Near the middle of this site sits a tryptophan, broad, flat and mostly greasy, and several side chains of the binder gather against it. It belongs to our target, a Peptidase C51 domain-containing protein from a viral metagenome. Around it lie a few nonpolar loop residues, an arginine, and a small strand surface carrying a glutamate. Everything you will hear, structures and outcomes alike, was computed by structure prediction; nothing was measured at the bench.

The target sequence: MGVAEVPSLMSASVDVARGQVGVREDPLNSNEGPQVDAYLRSVGMAPGLAWCAAFCYWCIREAWWWDHFGQDPPFIRTAWTPSIWSWAQGQGLEYWASPTDVHLGREVPDGALFLLHGSVEGVRRVNHVGFVAHLDVQRATIGTVEGNTNPAGSREGGGVYERERPLQDVYRFVMYGAGATGQQGAF

The starting binder, a 64-residue minibinder: MISPSMIADYVQNAQDMLGFVKQRSSPEEVYEEFLKLVRKSFTEEVVEALLEDPDYQALLEEAR

Predicted structure:
């Protein structure tokens, strides 16, 4: 009789996220829906907002609660993707790996967050976040689980999806669980 | 109820929202645009709690 090992926070969080694949906005492309609204509510935000960051918080909180019933996870409560980046920098949790780096053996762990960067109303900023589900070293791509996305114009609208993204499109990673078993972030 | 740790996170969100507004708006528009963004983003309960928080009040003064 085997005893299952307790997964890291990052690994557990992406497992929660995988369980959410199939959640869809209702109405289509509305940023609304019963579960979408729950993601936003978990971070104090009104329905109808961009929700990719709220999805990440919700998944991390759900994973955290397995062993820390009702306690705040070691992650920022937000729907505002720049706040994840600001928080990560303040905690020393930023991470980077280029295609060359991964070909030379640098790892990107399952459950890390990836950030995208782009123009929003004329301002360059972090504008999307999701979970790394796996690294394909040979292709230099990541498999992902993401909320608030709609790959290839799916007729099912925006929702929670698995995607594949070139590593070169990633702005940065966030290693929010790197010290979870021994530390709750550097205090 | 909104805990102190929740407020701290919301204040950080608001601080980063202010930074964004400053980059996309003229200085004389920043305060009004910041208030609009905060009220659009947070629930009414959170906005009410933020208005009583000293660190958020400092952001309002910065935006003015």
């Amino acid at each position: 009789m085997g005893v299952a090992e307790v997964p890291s926070l990052m690994s557990a969080s992406v497992d929660v996220a995988r369980g959410q694949v199939g959640v869809r906005e209702d109405p289509l492309n509305s940023n609304e829906g019963p579960q979408v609204d729950a993601y936003l509510r978990s971070v104090g935000m009104a329905p109808g907002l961009a929700w990719c960051a709220a999805f990440c918080y919700w998944c991390i909180r759900e994973a955290w609660w397995w062993d820390h019933f009702g306690q705040d996870p070691p992650f920022i409560r937000t729907a505002w993707t720049p706040s994840i980046w600001s928080w990560a920098q303040g905690q020393g949790l930023e991470y980077w790996a280029s295609p060359t780096d991964v070909h030379l053996g640098r790892e990107v762990p399952d459950g890390a967050l990836f950030l995208l960067h782009g123009s929003v109303e004329g301002v360059r900023r972090v504008n999307h976040v999701g979970f790394v589900a796996h690294l394909d070293v040979q292709r230099a791509t990541i498999g992902t689980v993401e909320g608030n996305t709609n790959p290839a114009g799916s007729r099912e609208g925006g929702g929670v999806y698995e995607r594949e993204r070139p590593l070169q499109d990633v702005y940065r990673f966030v290693m929010y669980g790197a010290g979870a078993t021994g530390q709750q972030g550097a205090f | 109820m909104i805990s102190p740790s929740m407020i701290a996170d919301y204040v950080q969100n608001a601080q980063d929202m202010l930074g964004f507004v400053k980059q996309r708006s003229s200085p004389e528009e920043v305060y009004e645009e910041f208030l609009k963004l905060v009220r659009k983003s947070f629930t009414e309960e959170v906005v009410e709690a933020l208005l009583e928080d000293p660190d958020y009040q400092a952001l309002l003064e910065e935006a003015r």

That tryptophan is the target's Trp80. In the starting model, the binder's Met17 and Phe20 on helix 1 and Leu37 on helix 2 packed against it. Phe20 also reached the target's Val120, Glu121, Val123 and Arg125, while Arg24 paired its charge with Glu121. Further up helix 1, Asp9 formed a salt bridge with the target's Arg77, Tyr10 lay over Val43, Gly44 and Arg77, and Asn13 and Asp16 hydrogen-bonded to Arg77, Thr78, Ser83 and Ser86. At the other edge, Lys40, Ser41, Phe42 and Thr43 met the target's loop from Gly44 to Leu49. Every mutant I describe was compared with the working design of its moment.

The first mutant carried F20I and S41D, and it was predicted to impair binding strongly. On helix 1, Phe20 had covered Trp80 and the strand residues beyond it; Ile20 kept only Trp80 and Arg125. On helix 2, Ser41 had shared a backbone hydrogen bond with the target's Ala46, and Asp41 lost it. A likely reason is size: isoleucine is smaller than phenylalanine and covered less of that surface. The aspartate may have hurt too, and the pair cannot be separated. The starting binder remained the working design.

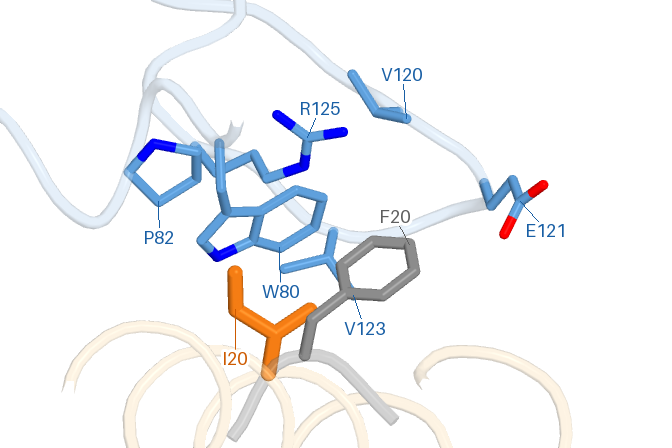
F20I, with the old side chain in gray, the new one in orange, and the target's Trp80, Pro82, Val120, Glu121, Val123 and Arg125 in blue. In every panel, a dashed line is a polar contact in that particular model; the text goes by what most predictions agree on, which may be fewer bonds.

Next came K40S and T43S, a pair predicted to impair binding, though less severely. Lys40, on helix 2, had rested its long chain on the target's Leu49; Ser40 hardly reached it. Thr43, in the loop after that helix, kept its backbone hydrogen bond with Gly44 as serine but gave up its packing on Met45. Both edits shortened a side chain, so lost nonpolar contact is a reasonable inference. The working design stood unchanged.

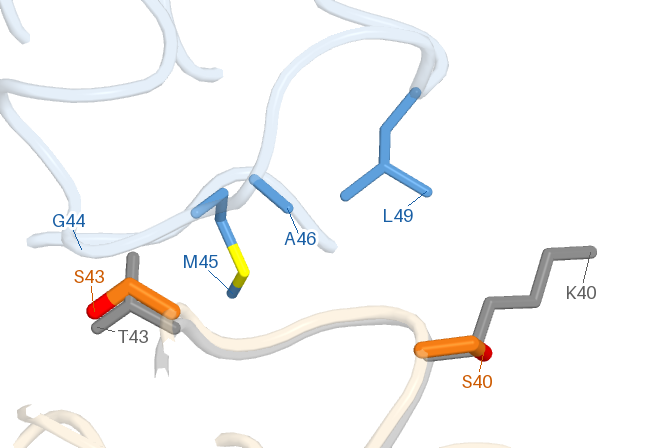
K40S and T43S beside the target's Gly44, Met45, Ala46 and Leu49.

The mutant with Q15R and S41T was predicted to improve binding. Residue 15, on helix 1, had no steady contact with the target either before or after, so the model offers no direct role for the arginine. Thr41 kept the backbone hydrogen bond with Ala46 and added packing on Met45 and Leu49. Threonine's extra methyl group plausibly suited those nonpolar neighbors, although the gain belongs to the pair. Both edits were carried forward into a new working design.

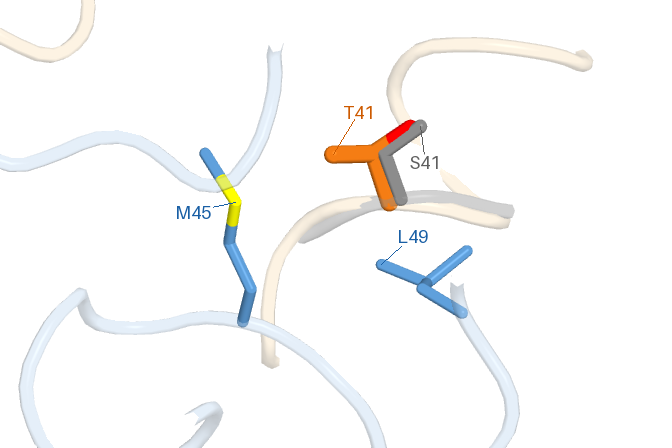
S41T beside the target's Met45 and Leu49.

With Y10Q and T43V, the mutant was predicted to impair binding strongly. Tyr10, on helix 1, had spread over Val43, Gly44 and Arg77; Gln10 swapped that for a hydrogen bond to the backbone of Val43. Val43 of the binder, in its loop, still held the backbone bond with Gly44 and packed on both Gly44 and Met45. Since the loop contacts survived, the lost aromatic ring is the likelier cause, but the mutant doesn't isolate it. Neither edit was kept.

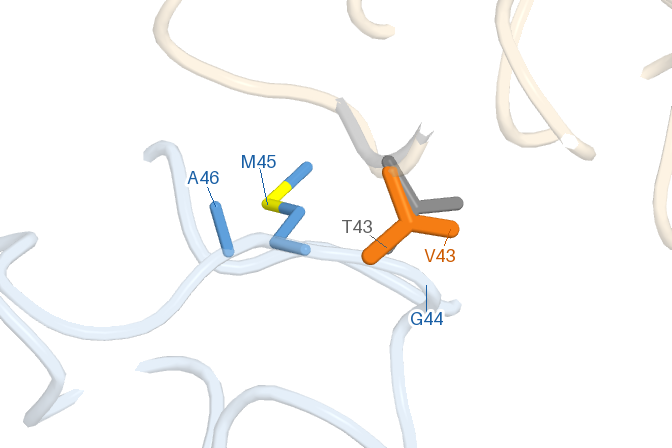
T43V beside the target's Gly44, Met45 and Ala46.

M17I and K40R came together, and the mutant was predicted to impair binding by a wide margin. Ile17 still packed on Trp80 from helix 1, as Met17 had. Arg40 kept the positive charge of Lys40 but made only light contact with Ala46 and Leu49. Those changes look small beside so large a predicted loss, and the contacts don't fully explain it. The working design stayed as it was.

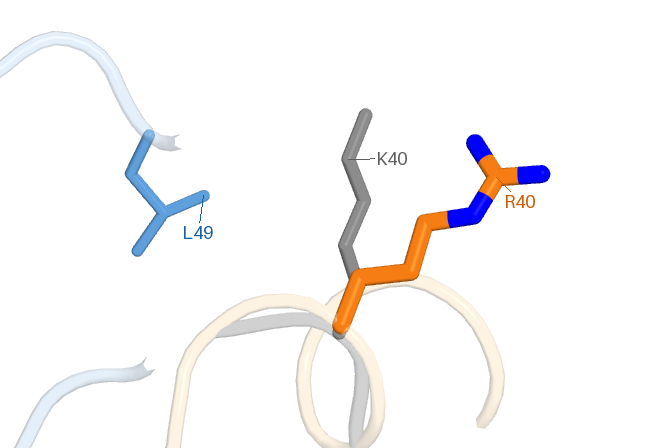
K40R beside the target's Leu49.

A8K and R24K followed, and this mutant was predicted to improve binding. Residue 8, on helix 1, touched nothing steadily on the target as alanine or as lysine. Residue 24, at the far end of the same helix, packed on Glu121 and held its salt bridge in both versions. Lysine preserved the positive charge that Glu121 favors, but that explains why the contact survived, not why the prediction rose. Both edits entered the working design, alongside Q15R and S41T.

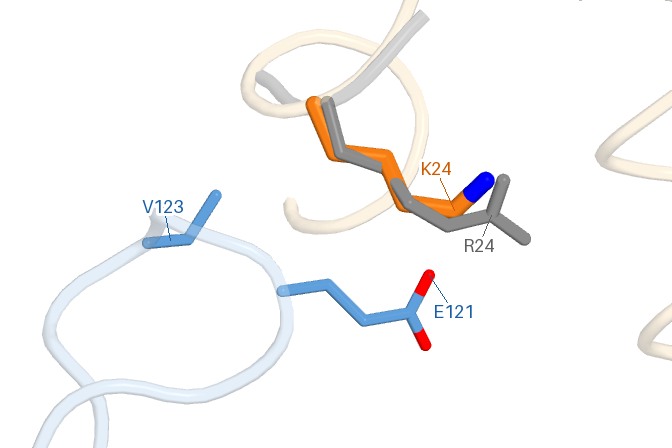
R24K beside the target's Glu121 and Val123.

The mutant bearing D9H and F20W was predicted to impair binding strongly. His9 still packed on Ile76 and Arg77 and still hydrogen-bonded to the backbone of Arg77, but the salt bridge was gone. Trp20 listed the same partners as Phe20: Trp80, Val120, Glu121, Val123 and Arg125. Losing the negative charge beside Arg77 is the clearest suspect, yet the bulkier tryptophan can't be cleared. Neither edit went forward.

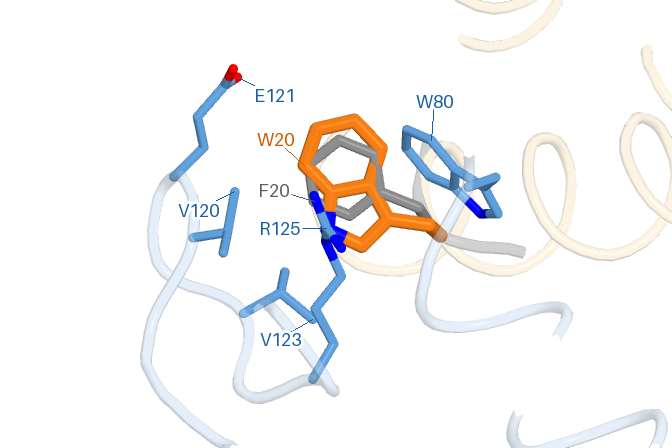
F20W beside the target's Trp80, Val120, Glu121, Val123 and Arg125.

D16E and L37K were also predicted to impair binding strongly. Asp16, on helix 1, had hydrogen-bonded to Ser83 and Ser86. The longer Glu16 kept Ser86 and packed on Trp80 and Ser83, while Asn13 picked up a hydrogen bond to Ser83. Lys37, on helix 2, still lay on Trp80, but Met17 lost its packing there and Lys40 lost Leu49. Placing a charge where leucine had met the tryptophan may have been costly, though the glutamate could share the blame. The working design held.

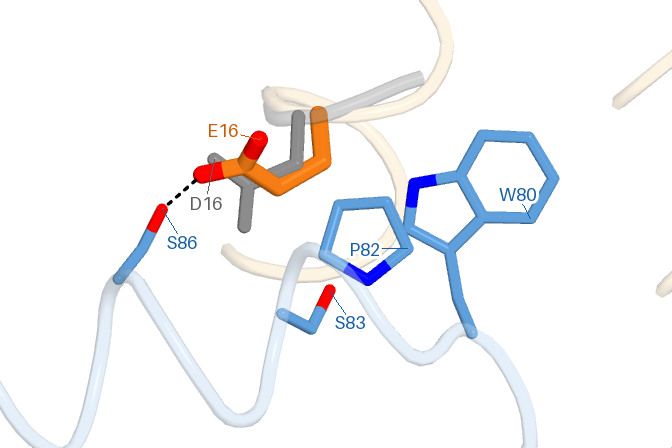
D16E beside the target's Trp80, Pro82, Ser83 and Ser86.

For Y31E with T43L, binding was predicted to be essentially unchanged. Residue 31, on helix 2, had no steady target contact in either form. Leu43 kept the backbone hydrogen bond with Gly44 and the packing on Met45, and it touched Gly44 as well. A nonpolar side chain in a nonpolar spot seems a fair explanation for the tolerance. With no gain, the edits were set aside.

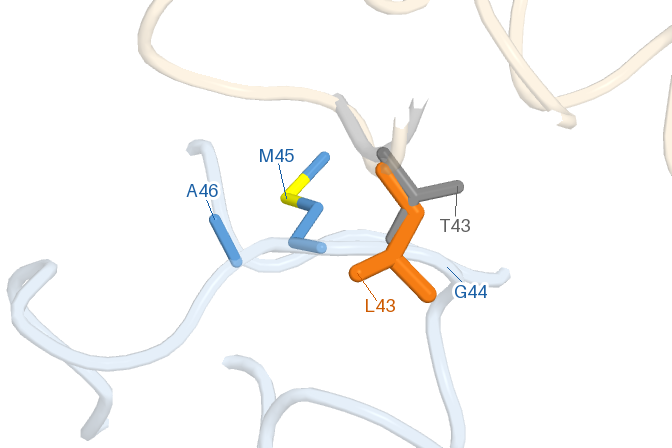
T43L beside the target's Gly44, Met45 and Ala46.

D16Y and T43N made a mutant that was predicted to impair binding. Tyr16 gave up the aspartate's hydrogen bonds and packed instead on Ile76, Ser83, Ser86 and Trp87. In the loop, Asn43 hydrogen-bonded to the backbone of Gly44 and packed on Met45 and Ala46. Nearby, Asp9 lost Ile76 and its hydrogen bond to the backbone of Arg77, and came close to the target's Asp72, a like charge. The bulky tyrosine may have disturbed its neighbors, but T43N was present too. The working design was retained.

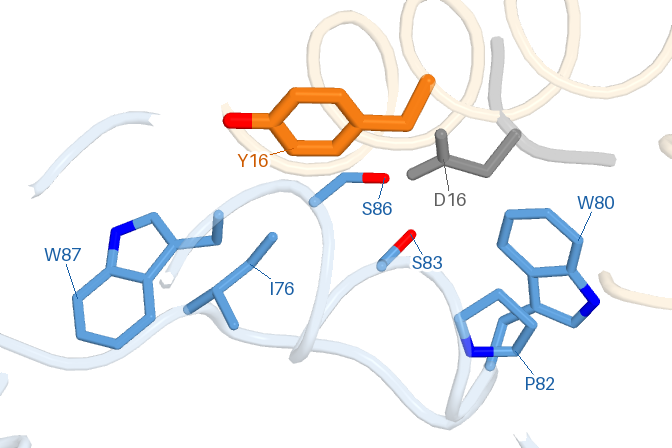
D16Y beside the target's Ile76, Trp80, Pro82, Ser83, Ser86 and Trp87.

F20Y and T41S gave another mutant predicted to impair binding. Tyr20 stayed on Trp80, Val123 and Arg125 and gained a hydrogen bond to Glu121, but its packing on Val120 was lost, as was the salt bridge from Lys24 to Glu121. Ser41 kept the backbone bond with Ala46 and dropped Met45 and Leu49. Tyrosine's added polarity may have fitted this mostly nonpolar patch poorly, while T41S undid an edit already carried forward. Their shares can't be split, and neither was adopted.

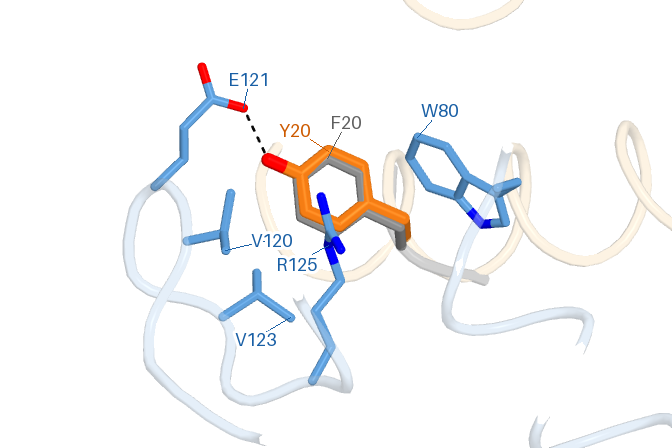
F20Y beside the target's Trp80, Val120, Glu121, Val123 and Arg125.

Q23R and K24Q sat side by side on helix 1, and together they were predicted to impair binding strongly. Arg23 still packed on Val123, as Gln23 had. Gln24, being neutral, had no salt bridge with Glu121 and kept only light contact with it. The missing charge pair is the natural inference, although moving a positive charge one position along may also have mattered. The working design was untouched.

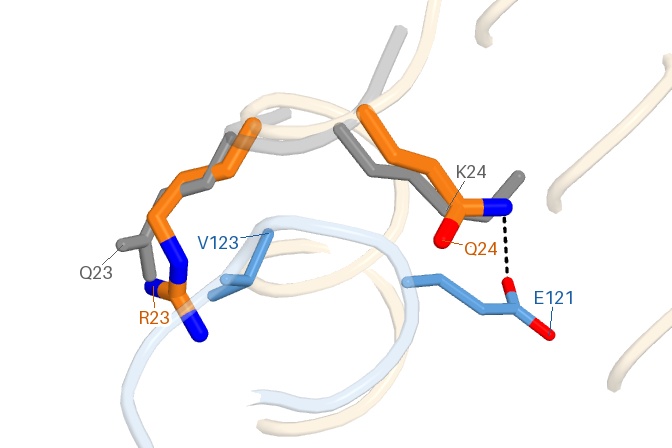
Q23R and K24Q beside the target's Glu121 and Val123.

F20A and T43S were predicted to impair binding strongly as well. Ala20 kept little more than a light touch on Trp80, and the strand contacts vanished. Ser43 held its backbone bond with Gly44 but not its packing on Met45. Asp9 and Gln12 also lost their packing on Ile76. Removing most of a large aromatic side chain probably did much of the harm, with T43S possibly adding to it. Neither edit was taken up.

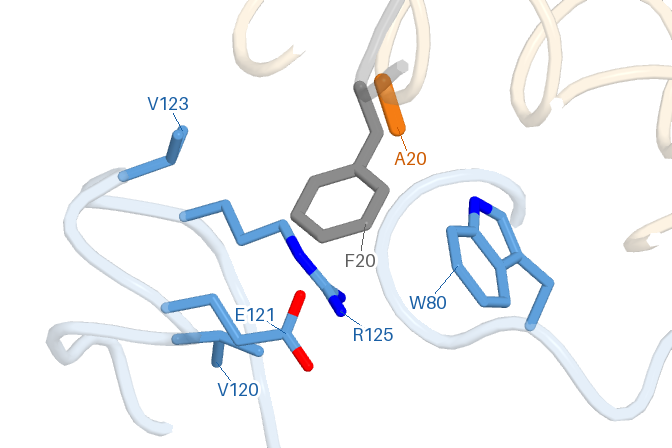
F20A beside the target's Trp80, Val120, Glu121, Val123 and Arg125.

In the mutant with D9E and M17H, binding was predicted to be strongly impaired. Glu9 kept its salt bridge with Arg77 and its hydrogen bond to that residue's backbone, but it lost Ile76 and came near Asp72. His17 still packed on Trp80. Glutamate's extra length may have brought its charge too close to another negative one; the more polar histidine is an equally open suspect. The working design stayed put.

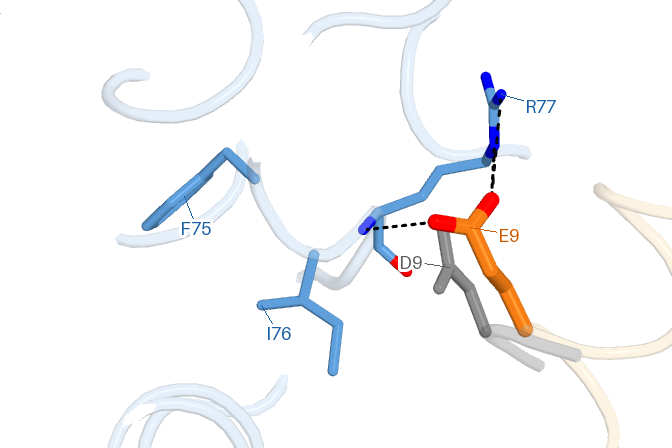
D9E beside the target's Phe75, Ile76 and Arg77.

Y10D and N13D, both on helix 1, were predicted to impair binding strongly. Asp10 formed a salt bridge with Arg77, but Tyr10's packing was gone and Asp9 lost its own salt bridge with that arginine. Asp13 bonded to Thr78 and Ser83 but no longer to the backbone of Arg77. Farther off, Lys40 lost Leu49 and Thr41 lost its bond with Ala46. The new charge seems to have replaced useful aromatic surface without adding a net charge pair, though N13D also contributed changes. Neither edit was kept.

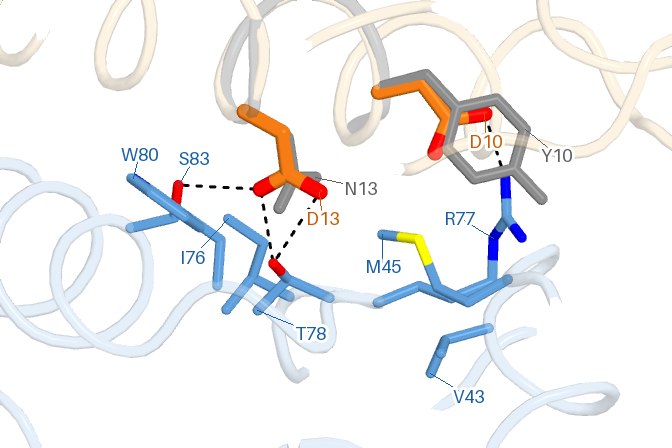
Y10D and N13D beside the target's Val43, Met45, Ile76, Arg77, Thr78, Trp80 and Ser83.

That completes the series. The best design overall carried Q15R, S41T, A8K and R24K, and was predicted to bind better than the start.

The final binder: MISPSMIKDYVQNARDMLGFVKQKSSPEEVYEEFLKLVRKTFTEEVVEALLEDPDYQALLEEAR

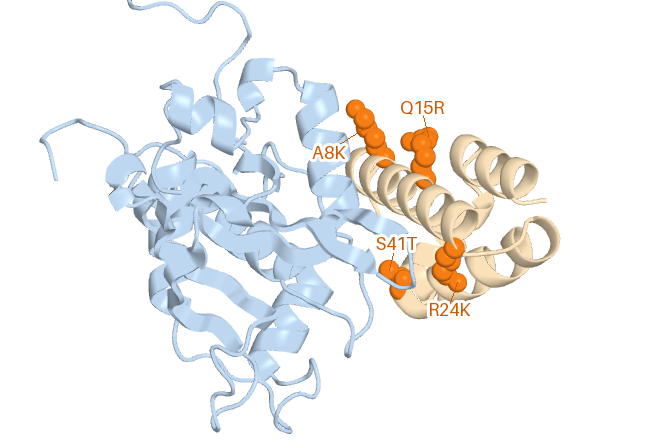
The whole final complex, with the target in pale blue, the binder in pale orange, and the side chains that differ from the start as orange spheres.

So what did the predictions favor against this target? At position 20, they favored phenylalanine over Trp80 and its strand neighbors: isoleucine, alanine, tyrosine and tryptophan all appeared in weaker mutants, each with a second edit. At position 9, aspartate suited Arg77; histidine lost the charge pair, and glutamate came near Asp72. Tyrosine at position 10 looked valuable for its aromatic surface, since neither glutamine nor aspartate replaced it well.

Position 24 wanted a positive charge facing Glu121, and both arginine and lysine supplied it. Position 41 favored threonine, small but able to touch Met45 and Leu49. Position 43 was more forgiving: leucine was tolerated, while serine, valine and asparagine appeared only in weaker mutants whose partner edits cloud the verdict. Lysine at 40, methionine at 17, leucine at 37, asparagine at 13 and aspartate at 16 are best kept for now, with the same caution about paired edits.

What to avoid, then, is trimming the aromatic surface, neutralizing the charges that face Arg77 and Glu121, or bringing negative charge toward Asp72. And a preserved contact is no guarantee: several mutants kept most of theirs and were still predicted to bind worse.